# Reading a Minibinder Interface on a Nucleotidyltransferase Family Protein

The target is a nucleotidyltransferase family protein from Alphaproteobacteria, and the sequence shown may be one domain of it. The binder is a minibinder of 64 residues.

Target sequence: MSGRAQDQHYRPEFVAALQLFARVSEAMHARGLQRPILVGGAAAELWSNSAVTTGDFDVCTTRQPELEEELQKLGFIRPSGAGAMLKGWVHPQLRLGFEVVAEVPMDGSIAPDRLRLVRPIGETGLFRVICVEDLIADRMGQYASGTAPDRREQARLLLSLHPDADLAYLERRTREESMGDYGVSDITD

The site on the target combines three features. The strand R116 to P120 has an exposed edge that can pair with a binder strand. Beside it lies a greasy patch formed by Y10, F14, V15, L18, L46, W47 and V118. Around these sit charged residues, including the basic R116 and R119 and the acidic E133 and D164.

Starting design: MSLLELKNTISPDELAEKIQKFLDEYEESGSKPGFVVFTEEQLRVIEENPSKFSELIERLNRFR

Computed backbone of the complex, before any changes:
């Protein structure tokens, strides 16, 4: 079954959105600012080749006003008025949007050297993303909270697609994010 | 293959070989959309070795 997800193609609109995000990120970097960090469901889609899909793009940055300036330059708009149903900054053609959700990922529990840089094919810009191990731990933490029952299956899929994951690190992070309730054996079963 | 992970590779020669292999396979597969994932250390290796990487990076940029 792991081969089926590896045969999966990214959604074209997901790739297009991250190509634009790479331009936003590179514009921030060119201004001497840190690259923003992709987290949440969009990170899950990235690490799963769109086998897990997202409706929006959750981002961490300490420079929210500057990130929003760069999004606006690329045509993203913030819906307004009584009929606004979408949150964050939405691209009218892609119908996907970016939302700054925090300054740092996972309450600052991620060491900077665990973050990864991502270059979309065809772009010169880079953005940051949480590593697959921290993403899996985040999924298990949400599962443990009782508010997101599908997150354990997402964690299972992600781990199956990345058999070379750092299991010692994943075990620790999963325990930390789930208040001690879960470890790697609870993903693999 | 739509996602290239370079893992912990830091040798410039080995890193260049992995990127080249990915690009060759990507071009054979009909140029599907994709991403390359690397560490900050790998980025430094690439930036410090332009004679080895500049053409590979230009190939990545051509698949818009």
């Amino acid at each position: 079954m792991s081969g089926r997800a590896q045969d999966q193609h990214y959604r074209p609109e997901f790739v297009a959105a991250l190509q634009l995000f790479a331009r936003v990120s590179e514009a921030m970097h060119a201004r001497g600012l840190q690259r923003p960090i992709l987290v949440g469901g969009a990170a899950a889609e990235l690490w799963s080749n769109s086998a897990v899909t997202t409706g929006d793009f959750d981002v961490c940055t300490t420079r929210q006003p500057e990130l929003e300036e760069e999004l606006q330059k690329l045509g993203f708009i913030r819906p307004s008025g009584a009929g606004a149903m979408l949150k964050g900054w939405v691209h009218p053609q892609l119908r996907l949007g970016f939302e700054v959700v925090a300054e740092v990922p996972m309450d600052g529990s991620i060491a900077p050297d665990r973050l990864r840089l991502v270059r979309p094919i065809g772009e010169t810009g880079l953005f940051r993303v949480i590593c697959v191990e921290d993403l899996i731990a985040d999924r298990m933490g949400q599962y443990a909270s009782g508010t997101a029952p599908d997150r354990r299956e997402q964690a299972r899929l992600l781990l199956s697609l990345h058999p070379d994951a750092d299991l010692a690190y994943l075990e620790r992070r999963t325990r930390e994010e789930s208040m001690g309730d879960y470890g790697v054996s609870d993903i693999t079963d | 293959m739509s996602l290239l992970e370079l893992k912990n590779t830091i040798s410039p020669d080995e890193l260049a070989e992995k990127i080249q292999k990915f690009l060759d396979e990507y071009e054979e597969s009909g140029s599907k959309p994709g991403f390359v994932v690397f560490t900050e250390e790998q980025l430094r290796v690439i930036e410090e070795n332009p004679s080895k990487f500049s053409e590979l990076i230009e190939r990545l940029n051509r698949f818009r």

In this design, the binder's second strand lies along the target strand: V36 and F38 form backbone hydrogen bonds with the target's R119 and L117, while F35 fills the greasy patch. Structures and outcomes alike are computed, with each mutation judged by how a prediction model scores the modelled interface, and nothing is measured. Whether any of these designs really binds is unknown.

Each variant below is compared with the reference, meaning the best design so far.

## E40K + L60F + N61H

E40 sits on the binder's helix 2; L60 and N61 lie near the end of helix 3. What happens when the first swaps its charge and the other two become aromatic rings?

Result: The variant is computed to be favorable and becomes the reference. L60 offers only a backbone hydrogen bond to the target's G122. F60 keeps that bond, adds one to E123, and rests against R119 and I121. H61 settles on T124, which N61 only grazes, while K40 loses most of E40's contact with L117. The larger side chains on helix 3 probably help by covering more surface, but the three mutations are not separated.

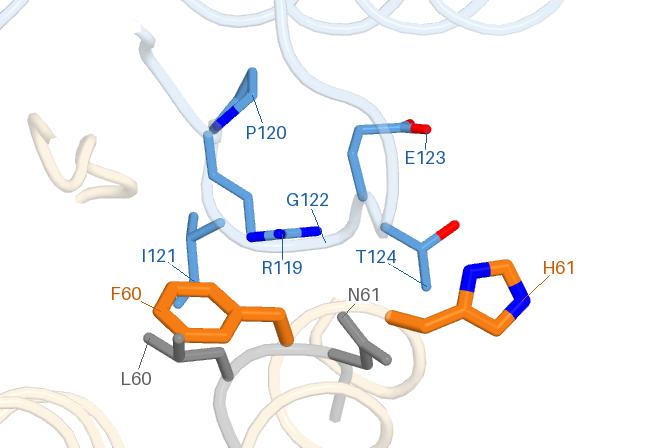
L60F and N61H near the target's R119, I121, G122, E123 and T124, with the old side chain in gray, the new one in orange and the target's residues in blue. The close-ups each come from a single predicted structure, whose polar contacts are dashed; the text counts only contacts that most of the models share.

## K7R + F60M

K7 is in the loop after the binder's first strand, and F60 is the helix 3 residue just introduced. Does arginine suit the loop, and can flexible methionine replace the ring?

Result: Together these mutations are computed to be favorable, so R7 and M60 join the reference. K7 forms a salt bridge with the target's D164. R7 instead pairs with E133, while its side chain hydrogen-bonds to the backbone of D164. M60 still covers R119 and I121 but gives up the backbone bond to E123. Arginine's larger charged group may serve this acidic corner better, though the test does not isolate it.

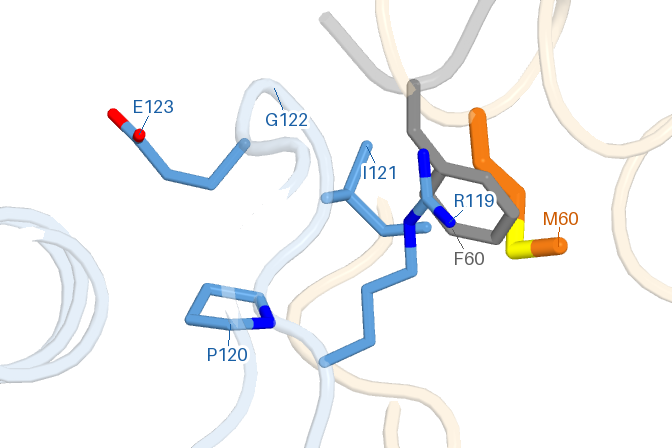
F60M near the target's R119, I121, G122 and E123.

## S2Y + H61Q

S2 lies in the binder's opening loop and H61 on helix 3. Would a large ring at one position and an uncharged amide at the other improve the fit?

Result: This pair is computed to be unfavorable, and the reference stands. S2 sits against the target's Y10 and its backbone hydrogen-bonds to N49; Y2 loses that bond and only brushes Y10. Q61 still rests on T124. The bulk of tyrosine may not fit where serine does, although H61Q could share the blame.

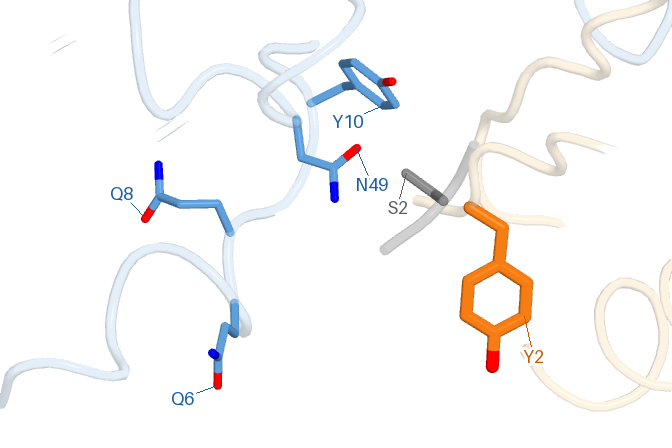
S2Y near the target's Q6, Q8, Y10 and N49.

## E5M + F35Y

E5 is on the binder's first strand and F35 on its second. Can the first become greasy while the second gains a hydroxyl group?

Result: Computed to be unfavorable, the variant is set aside. M5 stays against the target's W47, as E5 does. Y35 keeps Y10, L18, L46, V118 and P120 but loses F14 and V15, and the binder's L3 slips away from Y10 and L46. A polar hydroxyl is a plausible misfit in such a greasy patch, but E5M may also contribute.

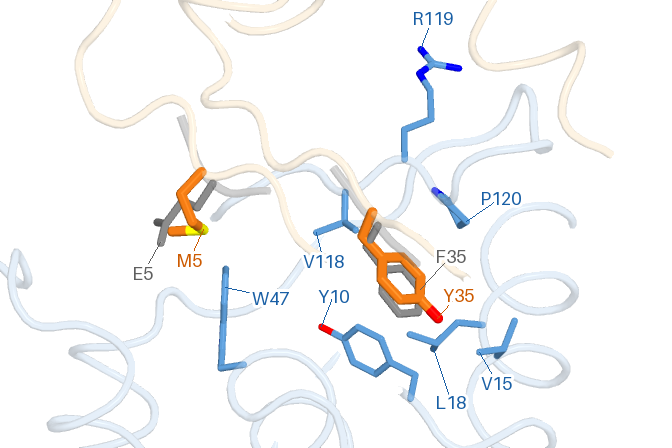
F35Y and E5M near the target's Y10, V15, L18, W47 and V118.

## M60L + H61R

Both residues are on helix 3 of the binder. Is branched leucine as good as methionine, and does a full positive charge improve on histidine?

Result: The prediction again goes against the change: this pair is computed to be unfavorable. M60 touches the target's R119 and I121, whereas L60 keeps only R119, along with the backbone bond to G122. R61 still reaches T124 but now lies close to R119, and repulsion between the two positive charges is a likely cost. The two effects cannot be told apart.

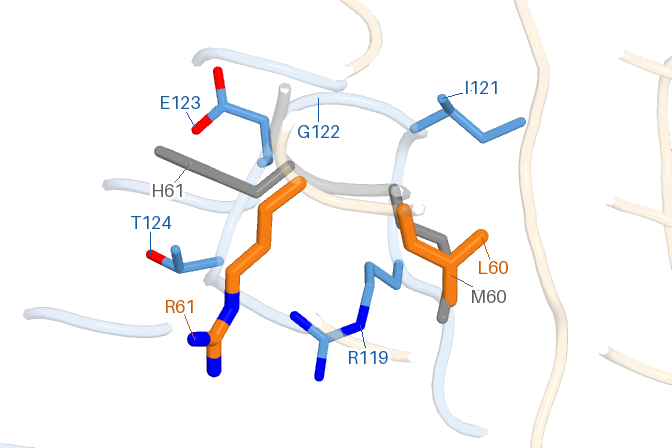
M60L and H61R near the target's R119, I121, G122 and T124.

## R7I + I57Y

R7 is in the binder's loop and I57 on helix 3. What if the charged residue turns greasy while the greasy one becomes a larger aromatic?

Result: This variant is computed to be strongly unfavorable. R7's links to the target's E133 and D164 disappear, and I7 leans on R116 instead. Y57 does gain contact with R119, including a hydrogen bond from its own backbone. Even so, the whole pose shifts, and the binder's E5 leaves W47. Isoleucine cannot answer the acidic residues, which probably matters, though I57Y is not cleared.

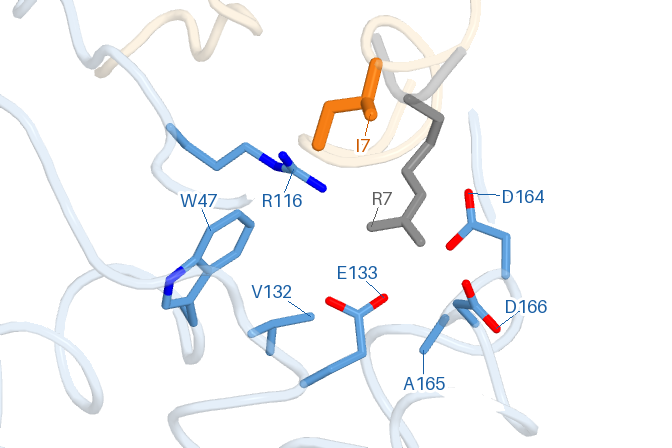
R7I near the target's W47, R116, E133 and D164.

## E25I + L43F

E25 is on the binder's helix 1 and L43 on helix 2. Does making one greasy and the other aromatic change anything?

Result: Here the mutations are computed to be neutral, and the reference is kept. E25 only grazes the target's R4 and A5, and I25 has no lasting contact. F43 covers L117 and L126 just as L43 does. With the main contacts preserved, the small effect is unsurprising.

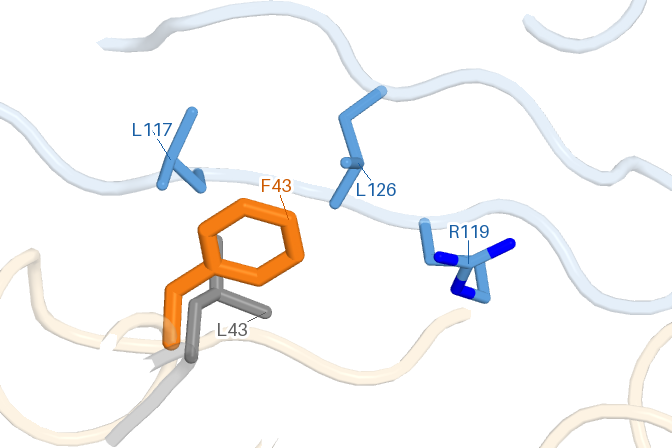
L43F near the target's L117, R119 and L126.

## S29G + G34P

S29 ends the binder's helix 1, and G34 sits in the loop leading into strand 2. Can the loop accept rigid proline while the helix end becomes more flexible?

Result: The answer is computed to be strongly unfavorable. Neither S29 nor G29 holds the target. P34 keeps G34's backbone hydrogen bond with I121 and even touches Y10 and V15, yet the pose shifts and the binder's M1, S2 and L3 lose contacts. Added bulk where glycine has no side chain may force this movement, but S29G changes at the same time.

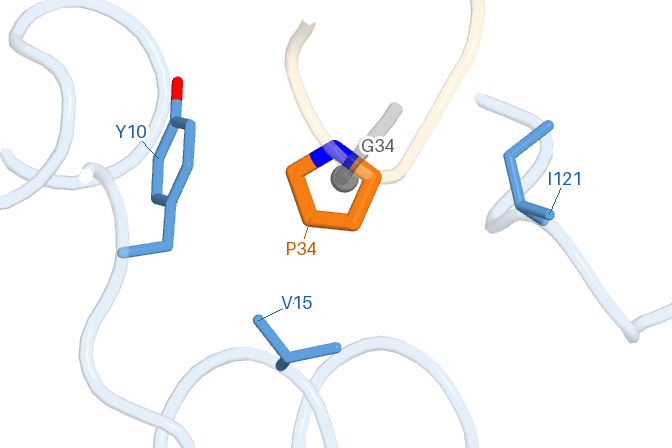
G34P near the target's Y10, V15 and I121.

## E25K + V36I

E25 is on the binder's helix 1, and V36 is in the strand that pairs with the target. Do a reversed charge and one extra carbon matter?

Result: Both changes together are computed to be neutral. K25 loses E25's faint touch on the target's R4 and A5. I36 keeps the backbone pairing with R119 and adds contact with I121, but no overall gain follows. The contacts do not explain why the extra one counts for so little.

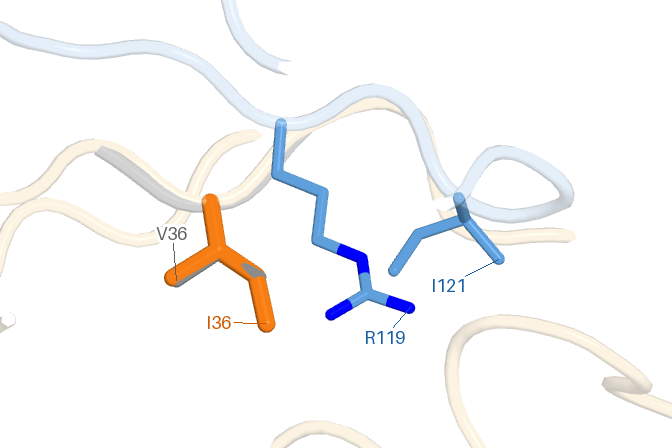
V36I near the target's R119 and I121.

## E5W + F35Y + V37I

All three residues lie on the binder's strands. Could more bulk at positions 5 and 37 make room for tyrosine at position 35?

Result: No; the trio is computed to be unfavorable. W5 adds contact with the target's R116, and I37 adds L46 to V37's partners W47, R116 and V118. Y35, however, loses V15, and the binder's L3 again leaves Y10 and L46. The hydroxyl may once more be out of place among greasy neighbors, though no single mutation is isolated.

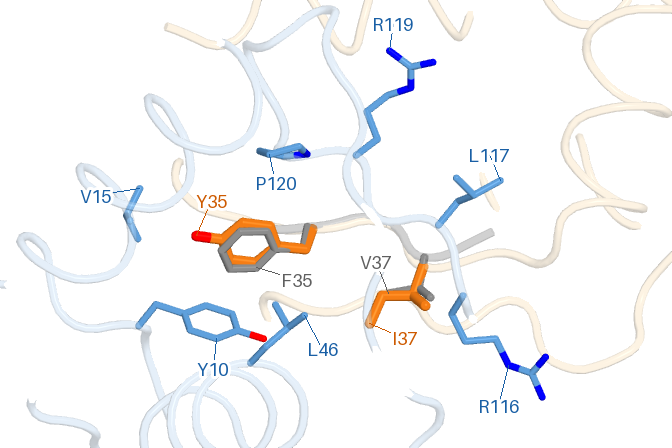
F35Y and V37I near the target's Y10, V15, L46 and R116.

## R7K + G34V

Both residues are in binder loops. Can lysine return at position 7 while a branched side chain enters at position 34?

Result: This variant is computed to be unfavorable. K7 forms a salt bridge with the target's D164 but loses R7's link to E133. V34 keeps the backbone bond to I121 and touches Y10 and V15, while the binder's V37 leaves W47. Extra bulk at position 34 is one possible cause, and the lost charge pair is another.

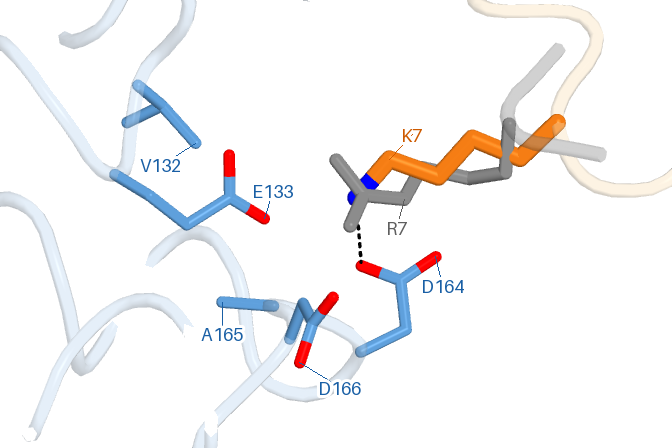
R7K near the target's E133 and D164.

## L3F + K40R

L3 is on the binder's first strand and K40 on helix 2. Would a ring fill the space better than leucine, and is arginine better than lysine?

Result: The combination is computed to be unfavorable, despite a new salt bridge between R40 and the target's D113. F3 touches the same residues as L3: Y10, L46 and W47. Nearby, though, the binder's M1 leaves N49 and S2 leaves Y10. Phenylalanine's size may disturb that end, but the contacts do not settle it.

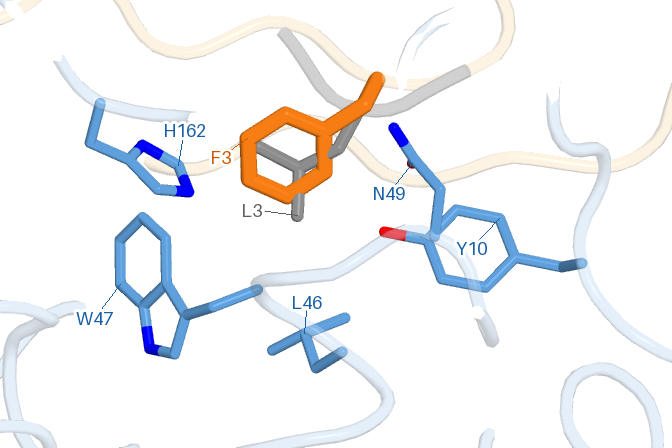
L3F near the target's Y10, L46, W47 and N49.

## Y26F + I57D

Y26 is on the binder's helix 1 and I57 on helix 3. What follows when one loses its hydroxyl and the other gains a negative charge?

Result: This pair is computed to be favorable, and F26 and D57 enter the reference. Y26 hydrogen-bonds through its side chain to the backbone of the target's A5; F26 has no lasting contact. I57 barely meets R119, whereas D57 forms a salt bridge with it and a hydrogen bond from its own backbone. The new pairing of opposite charges is the likeliest benefit, although Y26F is not tested alone.

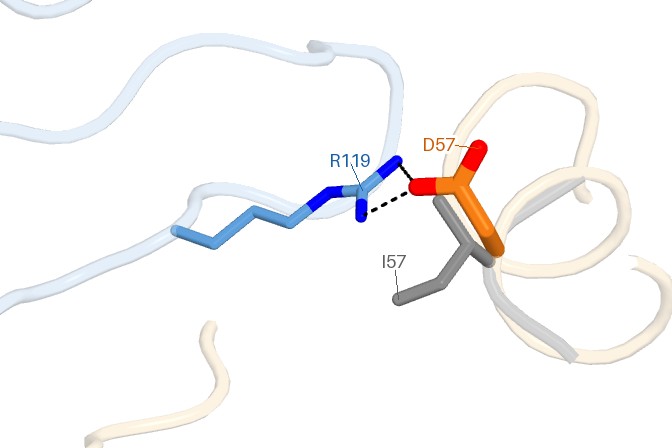
I57D near the target's R119.

## L3H + F35E

L3 and F35 both face the greasy patch from the binder's strands. Can it accept two polar side chains?

Result: The variant is computed to be strongly unfavorable. L3 covers the target's Y10, L46 and W47, and F35 touches seven residues from Y10 to P120. With H3 and E35 in place, the model no longer settles on a trustworthy arrangement, so new contacts cannot be read. Placing a charge among greasy residues is a reasonable explanation, with L3H possibly adding to it.

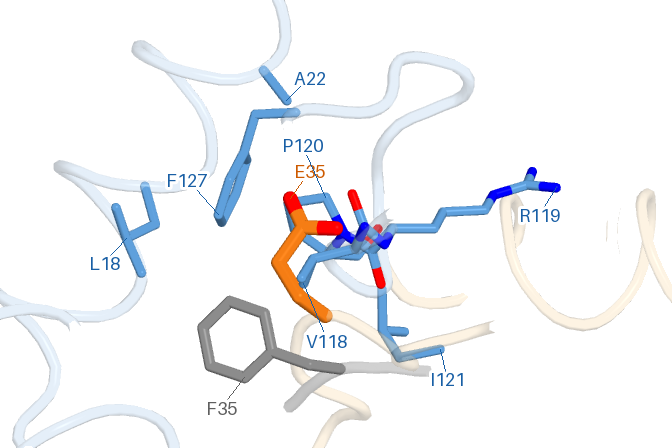
F35E laid onto the earlier design's pose, near the target's L18, V118, P120 and I121.

## L3E + L23F + V36A

L3 and V36 are on the binder's strands, and L23 is on helix 1. What if the first becomes charged, the second larger and the third smaller?

Result: These mutations are computed to be strongly unfavorable. E3 loses all of L3's lasting contacts, and F23 gains none. A36 keeps the backbone bond to the target's R119, but the pose shifts and the binder's E5 leaves W47. A charge at greasy position 3 is a likely problem, though the other two changes may matter.

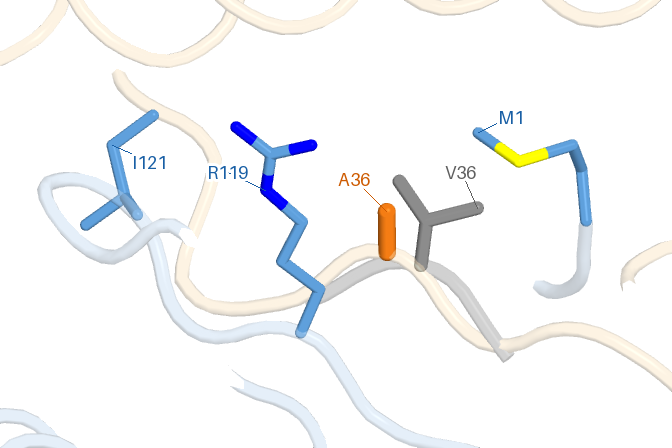
V36A near the target's M1, R119 and I121.

## R7K + H61N

R7 is in the binder's loop and H61 on helix 3. Are the smaller lysine and asparagine good enough?

Result: They are computed to be unfavorable together, and the reference remains. K7 pairs with the target's D164 but not E133. N61 merely skims the surface where H61 rests on E123 and T124. Both positions lose contact, so neither can be singled out.

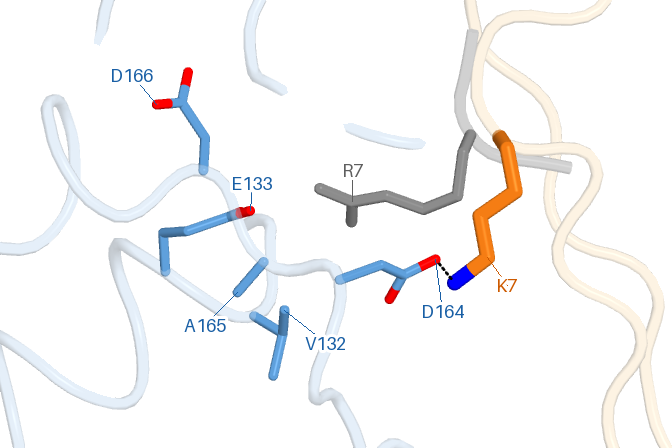
R7K near the target's E133 and D164.

## The overall best and what the target wants

The best design is the reference set by Y26F + I57D. Relative to the start it carries K7R, Y26F, E40K, I57D, L60M and N61H, and it is computed to be strongly favorable overall, with a confidently modelled interface.

Final design: MSLLELRNTISPDELAEKIQKFLDEFEESGSKPGFVVFTKEQLRVIEENPSKFSELDERMHRFR

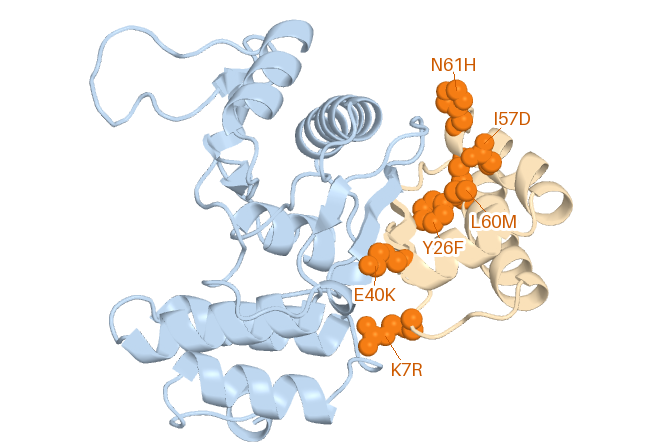
The whole final complex, with the target in pale blue, the binder in pale orange and the side chains that differ from the start as orange spheres.

The predictions favor a binder strand that pairs with the target's R116 to P120 strand and presents greasy side chains to the patch beside it. Position 35 carries much of this: phenylalanine is favored, while variants with tyrosine or glutamate there fare worse. Position 3 favors leucine; variants with phenylalanine, histidine or glutamate all lose ground. Position 34 favors glycine, since variants with proline or valine there do worse.

Charge matters at the edges. Position 7 favors arginine facing the target's E133 and D164, with lysine apparently weaker and isoleucine a poor match. Position 57 favors aspartate facing R119. On the same helix, methionine at 60 and histidine at 61 are the best choices seen, and a positive charge at 61, close to R119, is best avoided.

Some positions look tolerant: 25 accepts several residue types, 43 accepts leucine or phenylalanine, and 36 accepts valine or isoleucine. Every variant here combines mutations, so these preferences are inferences, strongest where a position gives the same answer in different company.